User: What is the target, and where does the binder sit?

Advisor: The target is subunit A of glutamyl-tRNA(Gln) amidotransferase from Gammaproteobacteria, possibly just one domain of it. The site combines a helical surface with neighboring loops.

User: The binder has 69 residues, and these are the sequences.

Target: MNIISQSVRKGSGKLKVMVKDTIDIQGLKTIAGSRALLGVEPAQDDAEVVKNILKADCEITAKTNLHELAFGITGINHAFGTPVNPKYPELIPGGSSSGSAAAIAAKQADFTLGTDTGGSIRMPAACCGVYGLKPTFGRVSRKGVYPSSSSLDCVGPFTSSVEMIEKAMQIIDPTFKPTECTSAPKLAVLDVKADDIIWNCIRQALQKANLQTTLEKVEHFEAAFDAGMQIINYENWQAFGELTQTGLIGSDVNNRLLKAAETTLDQVKQAEIVRQQLTQELDALLEKYDALILPTLPQIPPKVTEAENTVAFLNLTGLVRPFNLSGHPAISVPLETSEGLPVGLQIVSKHQKDEQLCAIAKFCVDAMQ

Starting binder: MTDDLDFDSPSFQRHAAAALANDDRYGDRIAEIAGDSARLRAFLYTAVTLARAAGREDEFEELLRELER

A model of the two together, with the target as the first chain:
């Protein structure tokens, strides 16, 4: 199934945990799904999230596979094999945290950790039909996580339930204190483009739950996709660009890195301005609403056989990438169409209200049943 | 096209602080230089961001060492 990069046996607790192979475990190589990194030295220390897991009642059982260098959205990895999507074997698992999402869908762990620079938790969560949370930017430590510098990236959990999302968050962030949502939240549905099959599934779920919603438009939403792309491009070129000299990076990621090298100073300046504009707009909306609702993905995930040219599908991240730019916490909740196909319901809350986000997600999931 | 980043914006200052806390190379160093000044922290975050984008990170490193002396 190509889920596991490296088998691990660290800790002795009851919760079985796996972590994406961009996250350091002392004594193990962090190879990020790339042959270019096979020669690196073993990590000298555990990532901070790994230290927190090992202090809790957990056992780490694997480092998980991923889209190479965390720089892809399909989860396809020709060098180490593509994780099979356990619930939807013909569909992409999503990326870059493909192994972490697939492991939960295959019931191989109680929770897994991934990273999300441009949707890399929420994409595979939606594809594999599991819960995935991108926490508030800066809330969960990235010490010992590659790339070492990022203005977009968050570490977050995949699970089979919101309750386990909360438990995983308490473990990796000791300041996380679960809360309750005892009355119907005030929800905005964002006016964004997605296929009718996606919106029909989401509208039916909201109607079944008897949740009142108001339609809202975000002026800077489309510009934020482009801005997020510019920033991840320049940051990944800084982090991994020298590896293109090895000849060992797979062609899709290598070509994307070479294109990222062309990012100009003016593009970075403009992208930072868009970040400010989007963040201010979303903050203002979240003074009026408890949470924002939109699809995680604008379409049903493509089949693995259709997604060989992974760059052609970068637009699949149009609904997730803006929240990396703004830093707001976002959770993907798994739904299914009447035909049994995966749909992600994305819920977004205020900065540093990750607890309320989880409580709202639980309220919504309970109401949909 | 506007080049106006607002270094007094609370949302920008929040972002800059979070990004620097995640930056193993410069995070602690900039925090020490900026002290309690959220505005200076946001300015230095912008400076390192633009220096990296321009391929001039070595020049930023030299400046930072001067500020640390």
């Amino acid at each position: 199934m190509n889920i596991i990069s490296q088998s691990v046996r660290k800790g002795s607790g009851k919760l079985k945990v796996m972590v994406k192979d961009t996250i350091d475990i002392q004594g193990l190589k962090t190879i990020a799904g790339s042959r270019a990194l096979l020669g690196v030295e073993p990590a000298q220390d555990d990532a901070e999230v790994v230290k927190n897991i090992l202090k809790a009642d957990c056992e780490i059982t694997a480092k998980t596979n991923l889209h190479e260098l965390a720089f892809g959205i399909t989860g396809i990895n020709h060098a180490f094999g593509t994780p099979v999507n356990p619930k939807y074997p013909e569909l992409i698992p999503g990326g870059s945290s493909s192994g972490s999402a697939a492991a939960i869908a295959a019931k191989q762990a109680d929770f897994t950790l991934g990273t999300d620079t441009g949707g890399s938790i929420r994409m595979p969560a939606a594809c594999c039909g599991v819960y995935g949370l991108k926490p508030t930017f800066g809330r969960v430590s990235r010490k010992g996580v590659y790339p070492s510098s990022s203005s977009l990236d968050c570490v977050g959990p995949f699970t089979s339930s919101v309750e386990m999302i909360e438990k995983a968050m308490q473990i990796i962030d000791p300041t996380f204190k679960p809360t309750e949502c005892t009355s119907a939240p005030k929800l905005a549905v964002l006016d964004v483009k997605a296929d009718d099959i996606i919106w029909n599934c989401i509208r039916q779920a909201l109607q079944k739950a008897n949740l009142q919603t108001t339609l809202e438009k975000v002026e800077h939403f489309e510009a934020a996709f482009d801005a997020g792309m510019q920033i991840i491009n320049y940051e990944n070129w800084q982090a991994f660009g020298e590896l293109t000299q090895t000849g060992l990076i797979g062609s899709d990621v290598n070509n994307r890195l070479l294109k990222a090298a062309e990012t100009t100073l003016d593009q970075v300046k403009q992208a930072e301005i868009v970040r400010q504009q989007l963040t201010q707009e979303l903050d203002a909306l979240l003074e009026k609403y408890d949470a924002l609702i939109l699809p995680t993905l604008p379409q049903i995930p493509p089949k693995v056989t259709e997604a060989e040219n992974t760059v052609a599908f970068l637009n699949l991240t149009g609904l997730v990438r803006p929240f990396n730019l703004s830093g707001h916490p976002a959770i993907s909740v798994p739904l299914e169409t009447s035909e049994g196909l995966p749909v992600g319901l994305q819920i977004v809350s205020k900065h540093q209200k990750d607890e309320q986000l989880c409580a709202i997600a639980k309220f919504c999931v309970d109401a949909m049943q | 096209m506007t080049d106006d980043l607002d270094f007094d914006s609370p949302s920008f200052q929040r972002h800059a602080a979070a990004a620097l806390a995640n930056d193993d190379r410069y995070g602690d160093r900039i925090a020490e230089i900026a002290g309690d000044s959220a505005r200076l922290r946001a300015f230095l975050y912008t400076a390192v961001t633009l220096a990296r984008a321009a391929g001039r990170e070595d020049e930023f490193e030299e400046l930072l060492r001067e500020l640390e002396r």

Which parts meet?

Advisor: The binder's opening loop and helix 3 lie along the target helix carrying Leu265, Glu272 and Gln276, while its helix 1 reaches the loops bearing target Phe137 and His351. All structures and binding effects here are computed estimates, untested by experiment.

User: What happens with F12Y and L50M together?

Advisor: Binder Phe12 rests on target Gln276, and binder Leu50 on target Leu265 and Lys269. The pair is predicted to weaken binding greatly, so the starting design remains the incumbent. No reliable pose emerges, and either the added hydroxyl or the loss of leucine's branched shape could be responsible.

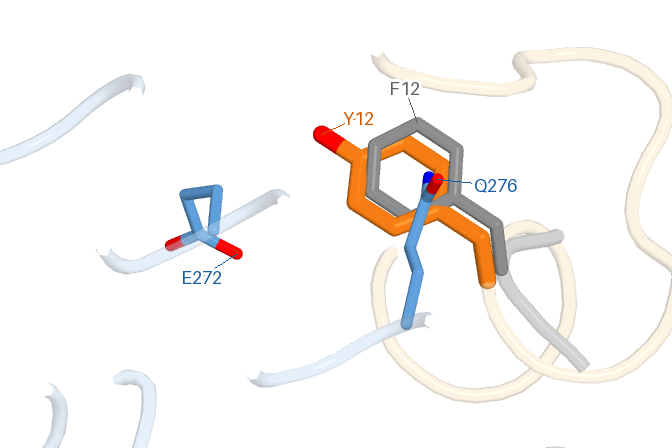
F12Y is shown near target Glu272 and Gln276, with the old side chain gray, the new one orange and target residues blue. Throughout, dashed lines are the polar contacts of just the one model drawn; some don't hold up in repeat predictions, and the text doesn't count them.

User: And T46I with T49V?

Advisor: In helix 3, Thr46 has no steady partner, while Thr49 lies against target Tyr234. This candidate is superior by the score and becomes the incumbent. Ile46 packs against target Glu272, Val49 grazes target Tyr234, Val268 and Glu272, and binder Tyr45 loses its hydrogen bond to Glu272. Nonpolar side chains may suit the glutamate's carbon stem, though neither mutation can be credited separately.

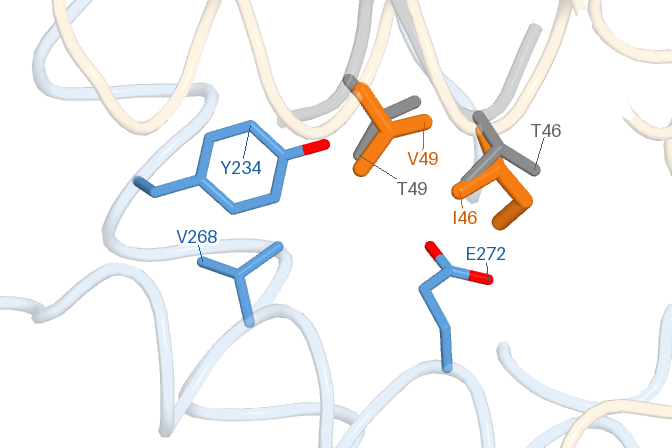
T49V and T46I appear with target Tyr234, Val268 and Glu272.

User: What does L50F do?

Advisor: Binder Leu50 contacts target Leu265 in the incumbent. The mutation is predicted to be severely damaging and is dropped. The model cannot place this binder with confidence; perhaps a rigid ring does not fit where leucine does.

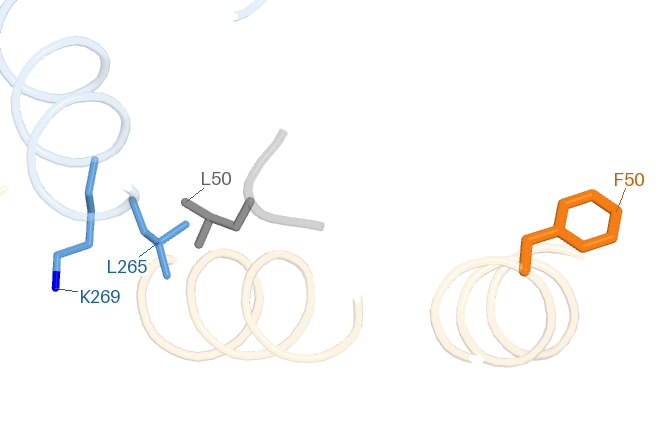
L50F is laid onto the earlier design's pose, beside target Leu265 and Lys269.

User: How about N22Q?

Advisor: Asn22, in helix 1, only brushes target Phe137, Gly138, Arg142 and Ser148. The change is predicted to strengthen binding and is kept. Gln22 packs against Phe137 and Arg142 and hydrogen-bonds to the arginine, although binder Arg52 loses a hydrogen bond to target Ser149. The extra methylene probably brings the amide within reach of these loops.

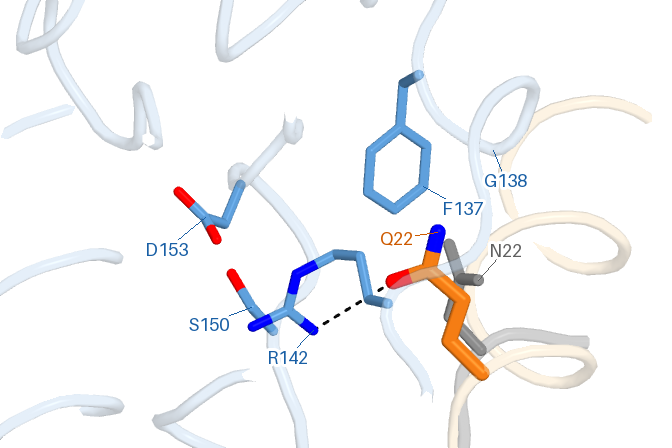
N22Q is shown among target Phe137, Gly138, Arg142, Ser150 and Asp153.

User: What comes of D4Y plus A18T?

Advisor: Binder Asp4 skims target Ile273 and Gln276, and binder Ala18 sits on target Phe137. The pair is predicted to be tolerated, without a gain, so the incumbent stays. Thr18 keeps the Phe137 contact, and binder Thr2 and the Tyr4 backbone hydrogen-bond to Gln276, while binder Leu50 leaves target Lys269. These shifts may cancel out.

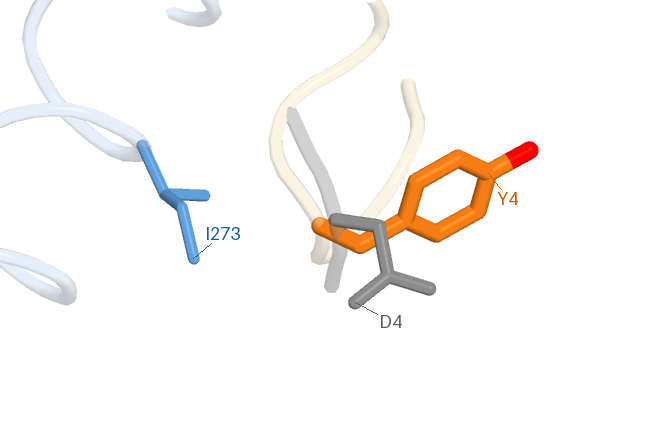
D4Y is drawn beside target Ile273.

User: And V49L combined with L50E?

Advisor: Binder Val49 lightly touches target Tyr234, Val268 and Glu272, and binder Leu50 rests on target Leu265 and Lys269. The candidate is far inferior by the score and is discarded. It has no dependable pose. Placing a charge against Leu265 is plausibly costly even with a lysine nearby, but the larger Leu49 may contribute.

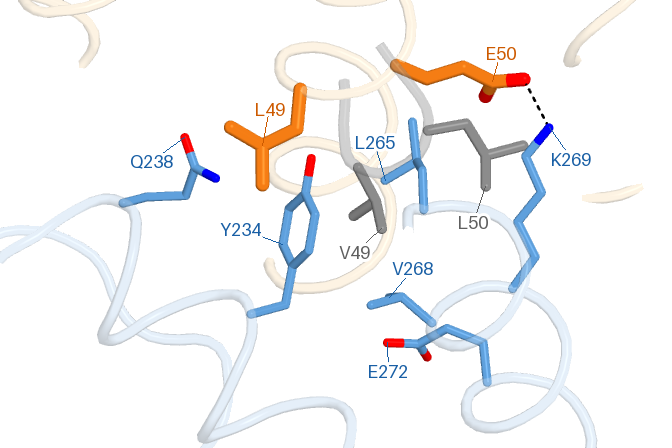
L50E and V49L appear with target Tyr234, Gln238, Leu265, Val268, Lys269 and Glu272.

User: What about D3P?

Advisor: Asp3, in the opening loop, makes only glancing contact with target Ile273. Predicted binding is essentially unchanged, and the incumbent stands. Pro3 just grazes target Ile273 and Gln277, suggesting that the position is peripheral.

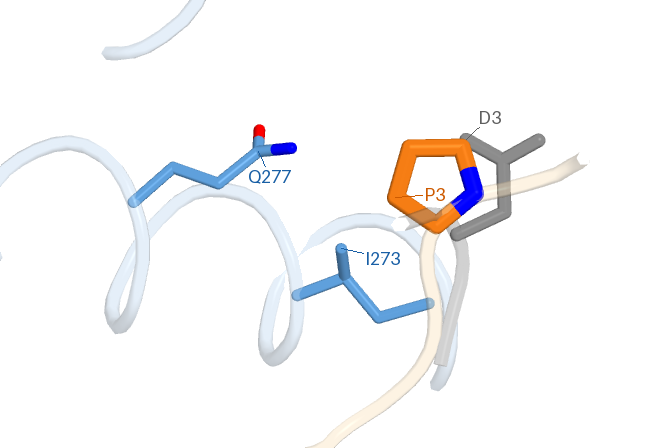
D3P is shown near target Ile273 and Gln277.

User: How does H15V fare?

Advisor: His15, in helix 1, packs against target Phe137, Ser151 and Arg275 and hydrogen-bonds to that arginine. Valine is predicted to weaken binding sharply and is not kept. It retains only the packing on Arg275. Binder Ser11 gains a hydrogen bond to target Asp283, but helix 3 loses contacts with target Val268 and Lys269. A short, nonpolar side chain apparently cannot bridge loops and helix as the histidine ring does.

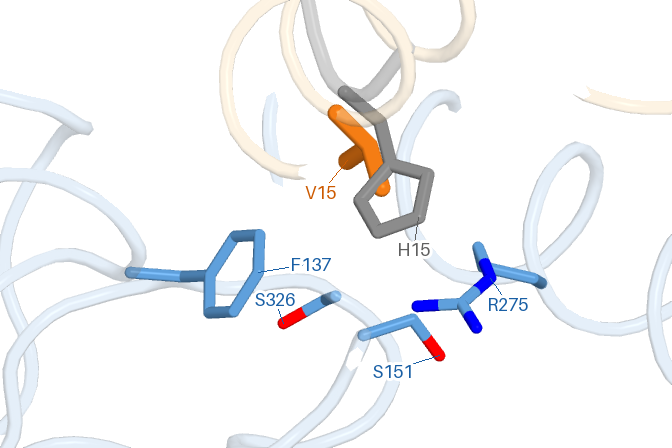
H15V is drawn with target Phe137, Ser151, Arg275 and Ser326.

User: What is the effect of L5N?

Advisor: Leu5, in the opening loop, lies across target Glu272, Ile273 and Gln276. The candidate is about level by the score, leaving the incumbent in place. Asn5 contacts only Gln276, now with a hydrogen bond. Binder Arg14 loses its salt bridge to target Asp283 and its packing on target His351, while binder Ser11 takes up both partners. New polar contacts may offset what is lost.

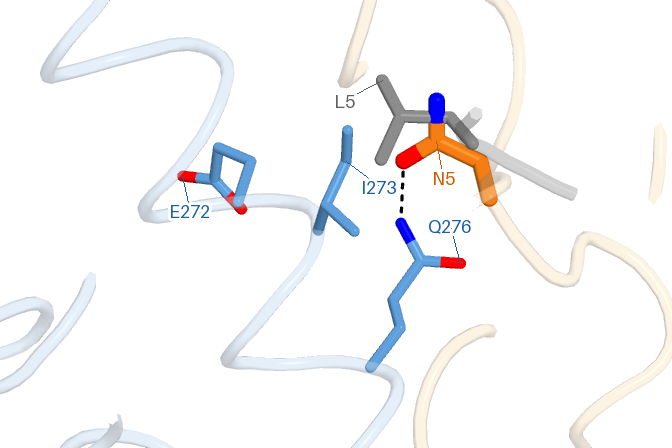
L5N appears against target Glu272, Ile273 and Gln276.

User: And H15R together with A53M?

Advisor: Binder His15 spans target Phe137, Ser151 and Arg275, and binder Ala53 nestles against target Tyr234, Leu265 and Val268. The combination is predicted to be highly damaging and is set aside. No trustworthy pose results. Arg15 might repel Arg275, and methionine might crowd the alanine's space, but the two effects cannot be separated.

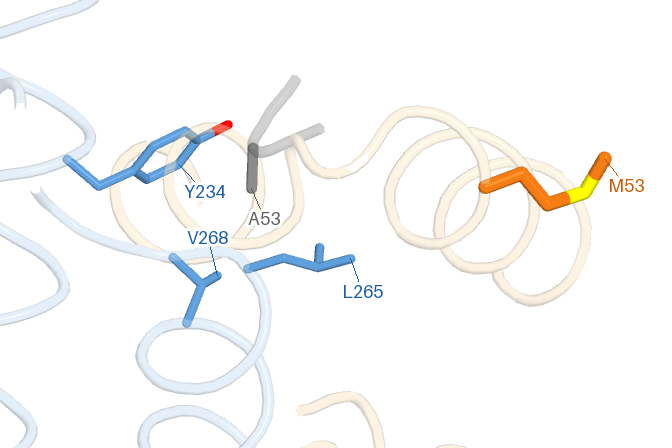
A53M is laid onto the earlier design's pose, with target Tyr234, Leu265 and Val268.

User: What happens with D3Y and R14Q?

Advisor: Binder Asp3 brushes target Ile273. Binder Arg14 forms a salt bridge with target Asp283, and both packs on and hydrogen-bonds to target His351. This candidate is inferior by the score, so the incumbent holds. Tyr3 settles on Ile273, but Gln14 hardly reaches His351, and binder Leu5 and Gln22 each lose some packing. Losing the arginine's reach and charge is a likely cause, though Tyr3 may share the blame.

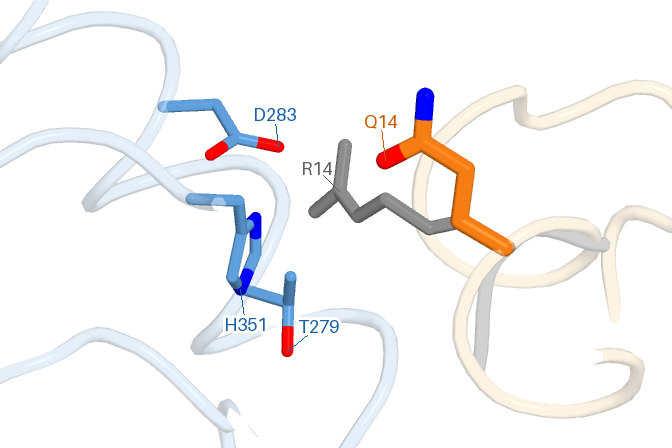
R14Q is shown with target Thr279, Asp283 and His351.

User: What does L5F give?

Advisor: Binder Leu5 covers target Glu272, Ile273 and Gln276. Phenylalanine is predicted to be advantageous, making this the new incumbent. Phe5 lies on Glu272 and Ile273, where its broad ring may cover the nonpolar surface better. Elsewhere, binder Gln22 trades its packing on target Phe137 for a hydrogen bond to the target Ser150 backbone, and binder His15 loses its hydrogen bond to target Arg275.

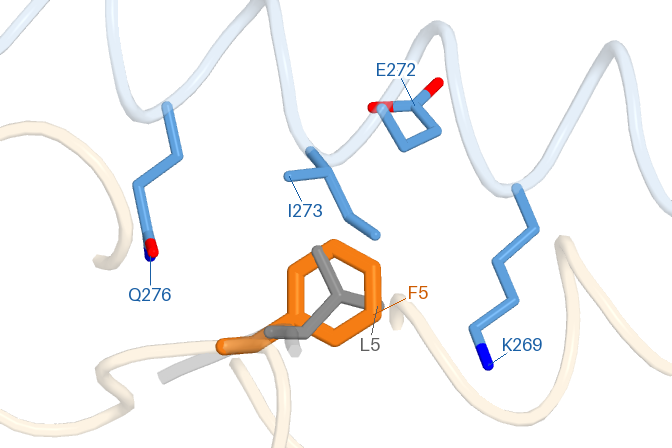
L5F is drawn beside target Lys269, Glu272, Ile273 and Gln276.

User: How about T2L with S9N?

Advisor: In the opening loop, Thr2 has no consistent target contact, and Ser9 skims target Gln276 and Gln280. The pair is predicted to weaken binding substantially and is dropped. Both new residues make much the same contacts as the old. Binder Gln22 loses its bond to target Ser150, while binder His15 gains hydrogen bonds to target Arg275 and the Ser151 backbone. The contacts do not explain so large a decline.

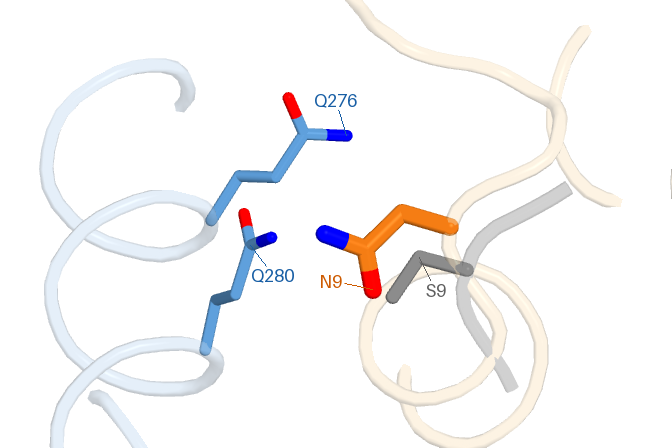
S9N appears near target Gln276 and Gln280.

User: And S9N alone?

Advisor: Binder Ser9 again starts out grazing target Gln276 and Gln280. This mutation is predicted to be tolerated, with no real change, and the incumbent remains. Asn9 touches the same residues lightly, though binder Phe12 slips off Gln276. The preceding decline therefore seems to come from T2L or from the combination.

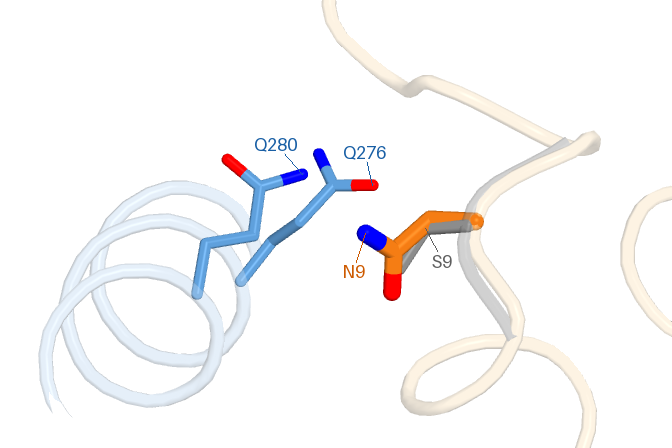
S9N is shown with target Gln276 and Gln280.

User: What about A53Q?

Advisor: Ala53, in helix 3, sits against target Leu265 and Val268. By the score, the candidate is greatly inferior, and it is not adopted. Gln53 keeps those contacts, adds packing on target Tyr234 and Thr264, and forms hydrogen bonds with Tyr234 and the target Thr263 backbone. However, binder Gln22 loses its hydrogen bonds to target Arg142 and Ser150, and binder Asp4 leaves target Ile273. The bulkier residue may shift the whole binder, costing more than it gains locally.

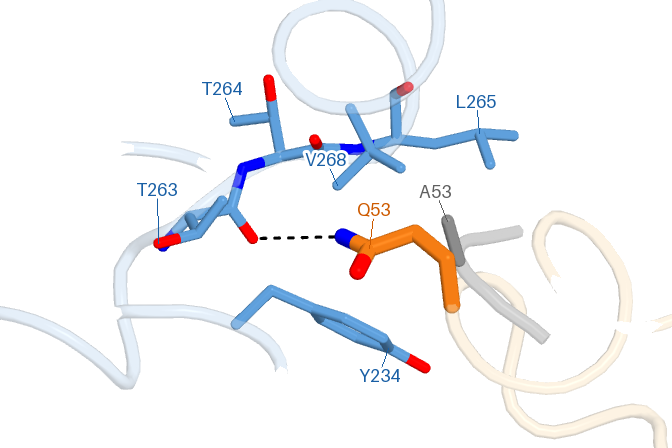
A53Q is drawn among target Tyr234, Thr263, Thr264, Leu265 and Val268.

User: Which design is best overall?

Advisor: The incumbent carrying T46I, T49V, N22Q and L5F is far superior to the start by the score, and its interface is modeled with confidence.

Final binder: MTDDFDFDSPSFQRHAAAALAQDDRYGDRIAEIAGDSARLRAFLYIAVVLARAAGREDEFEELLRELER

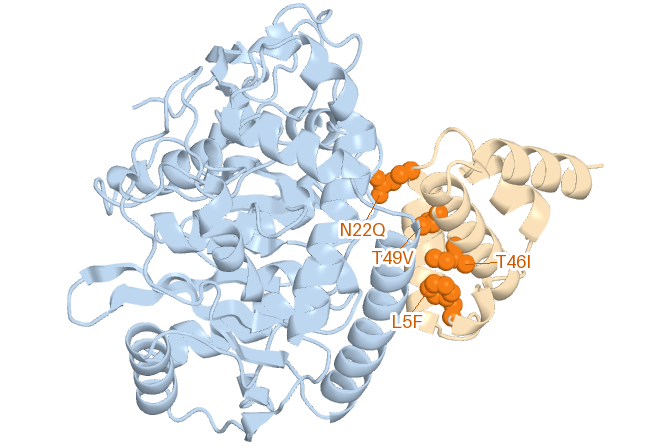
The final complex shows the target in pale blue and the binder in pale orange, with side chains that differ from the start as orange spheres.

User: What does this target want from a binder?

Advisor: The predictions favor nonpolar cover along the target helix: binder Phe5 on Glu272 and Ile273, Ile46 and Val49 together near Glu272, Leu50 on Leu265 and Lys269, and a small Ala53 against Leu265 and Val268. At the target loops, they favor binder His15 bridging Phe137 and Ser151 to Arg275, and Gln22 reaching Arg142 and the Ser150 backbone. Binder Arg14 beside target His351 appears worth retaining, although the final model lacks its salt bridge.

They argue against replacing binder Leu50 or His15, or enlarging Ala53, since every candidate that does so ranks far lower, though several carry another mutation. T2L also warrants caution. Binder positions 3, 4, 9 and 18 accept some changes without predicted benefit, and extra local contacts are no guarantee of improvement when contacts elsewhere are lost.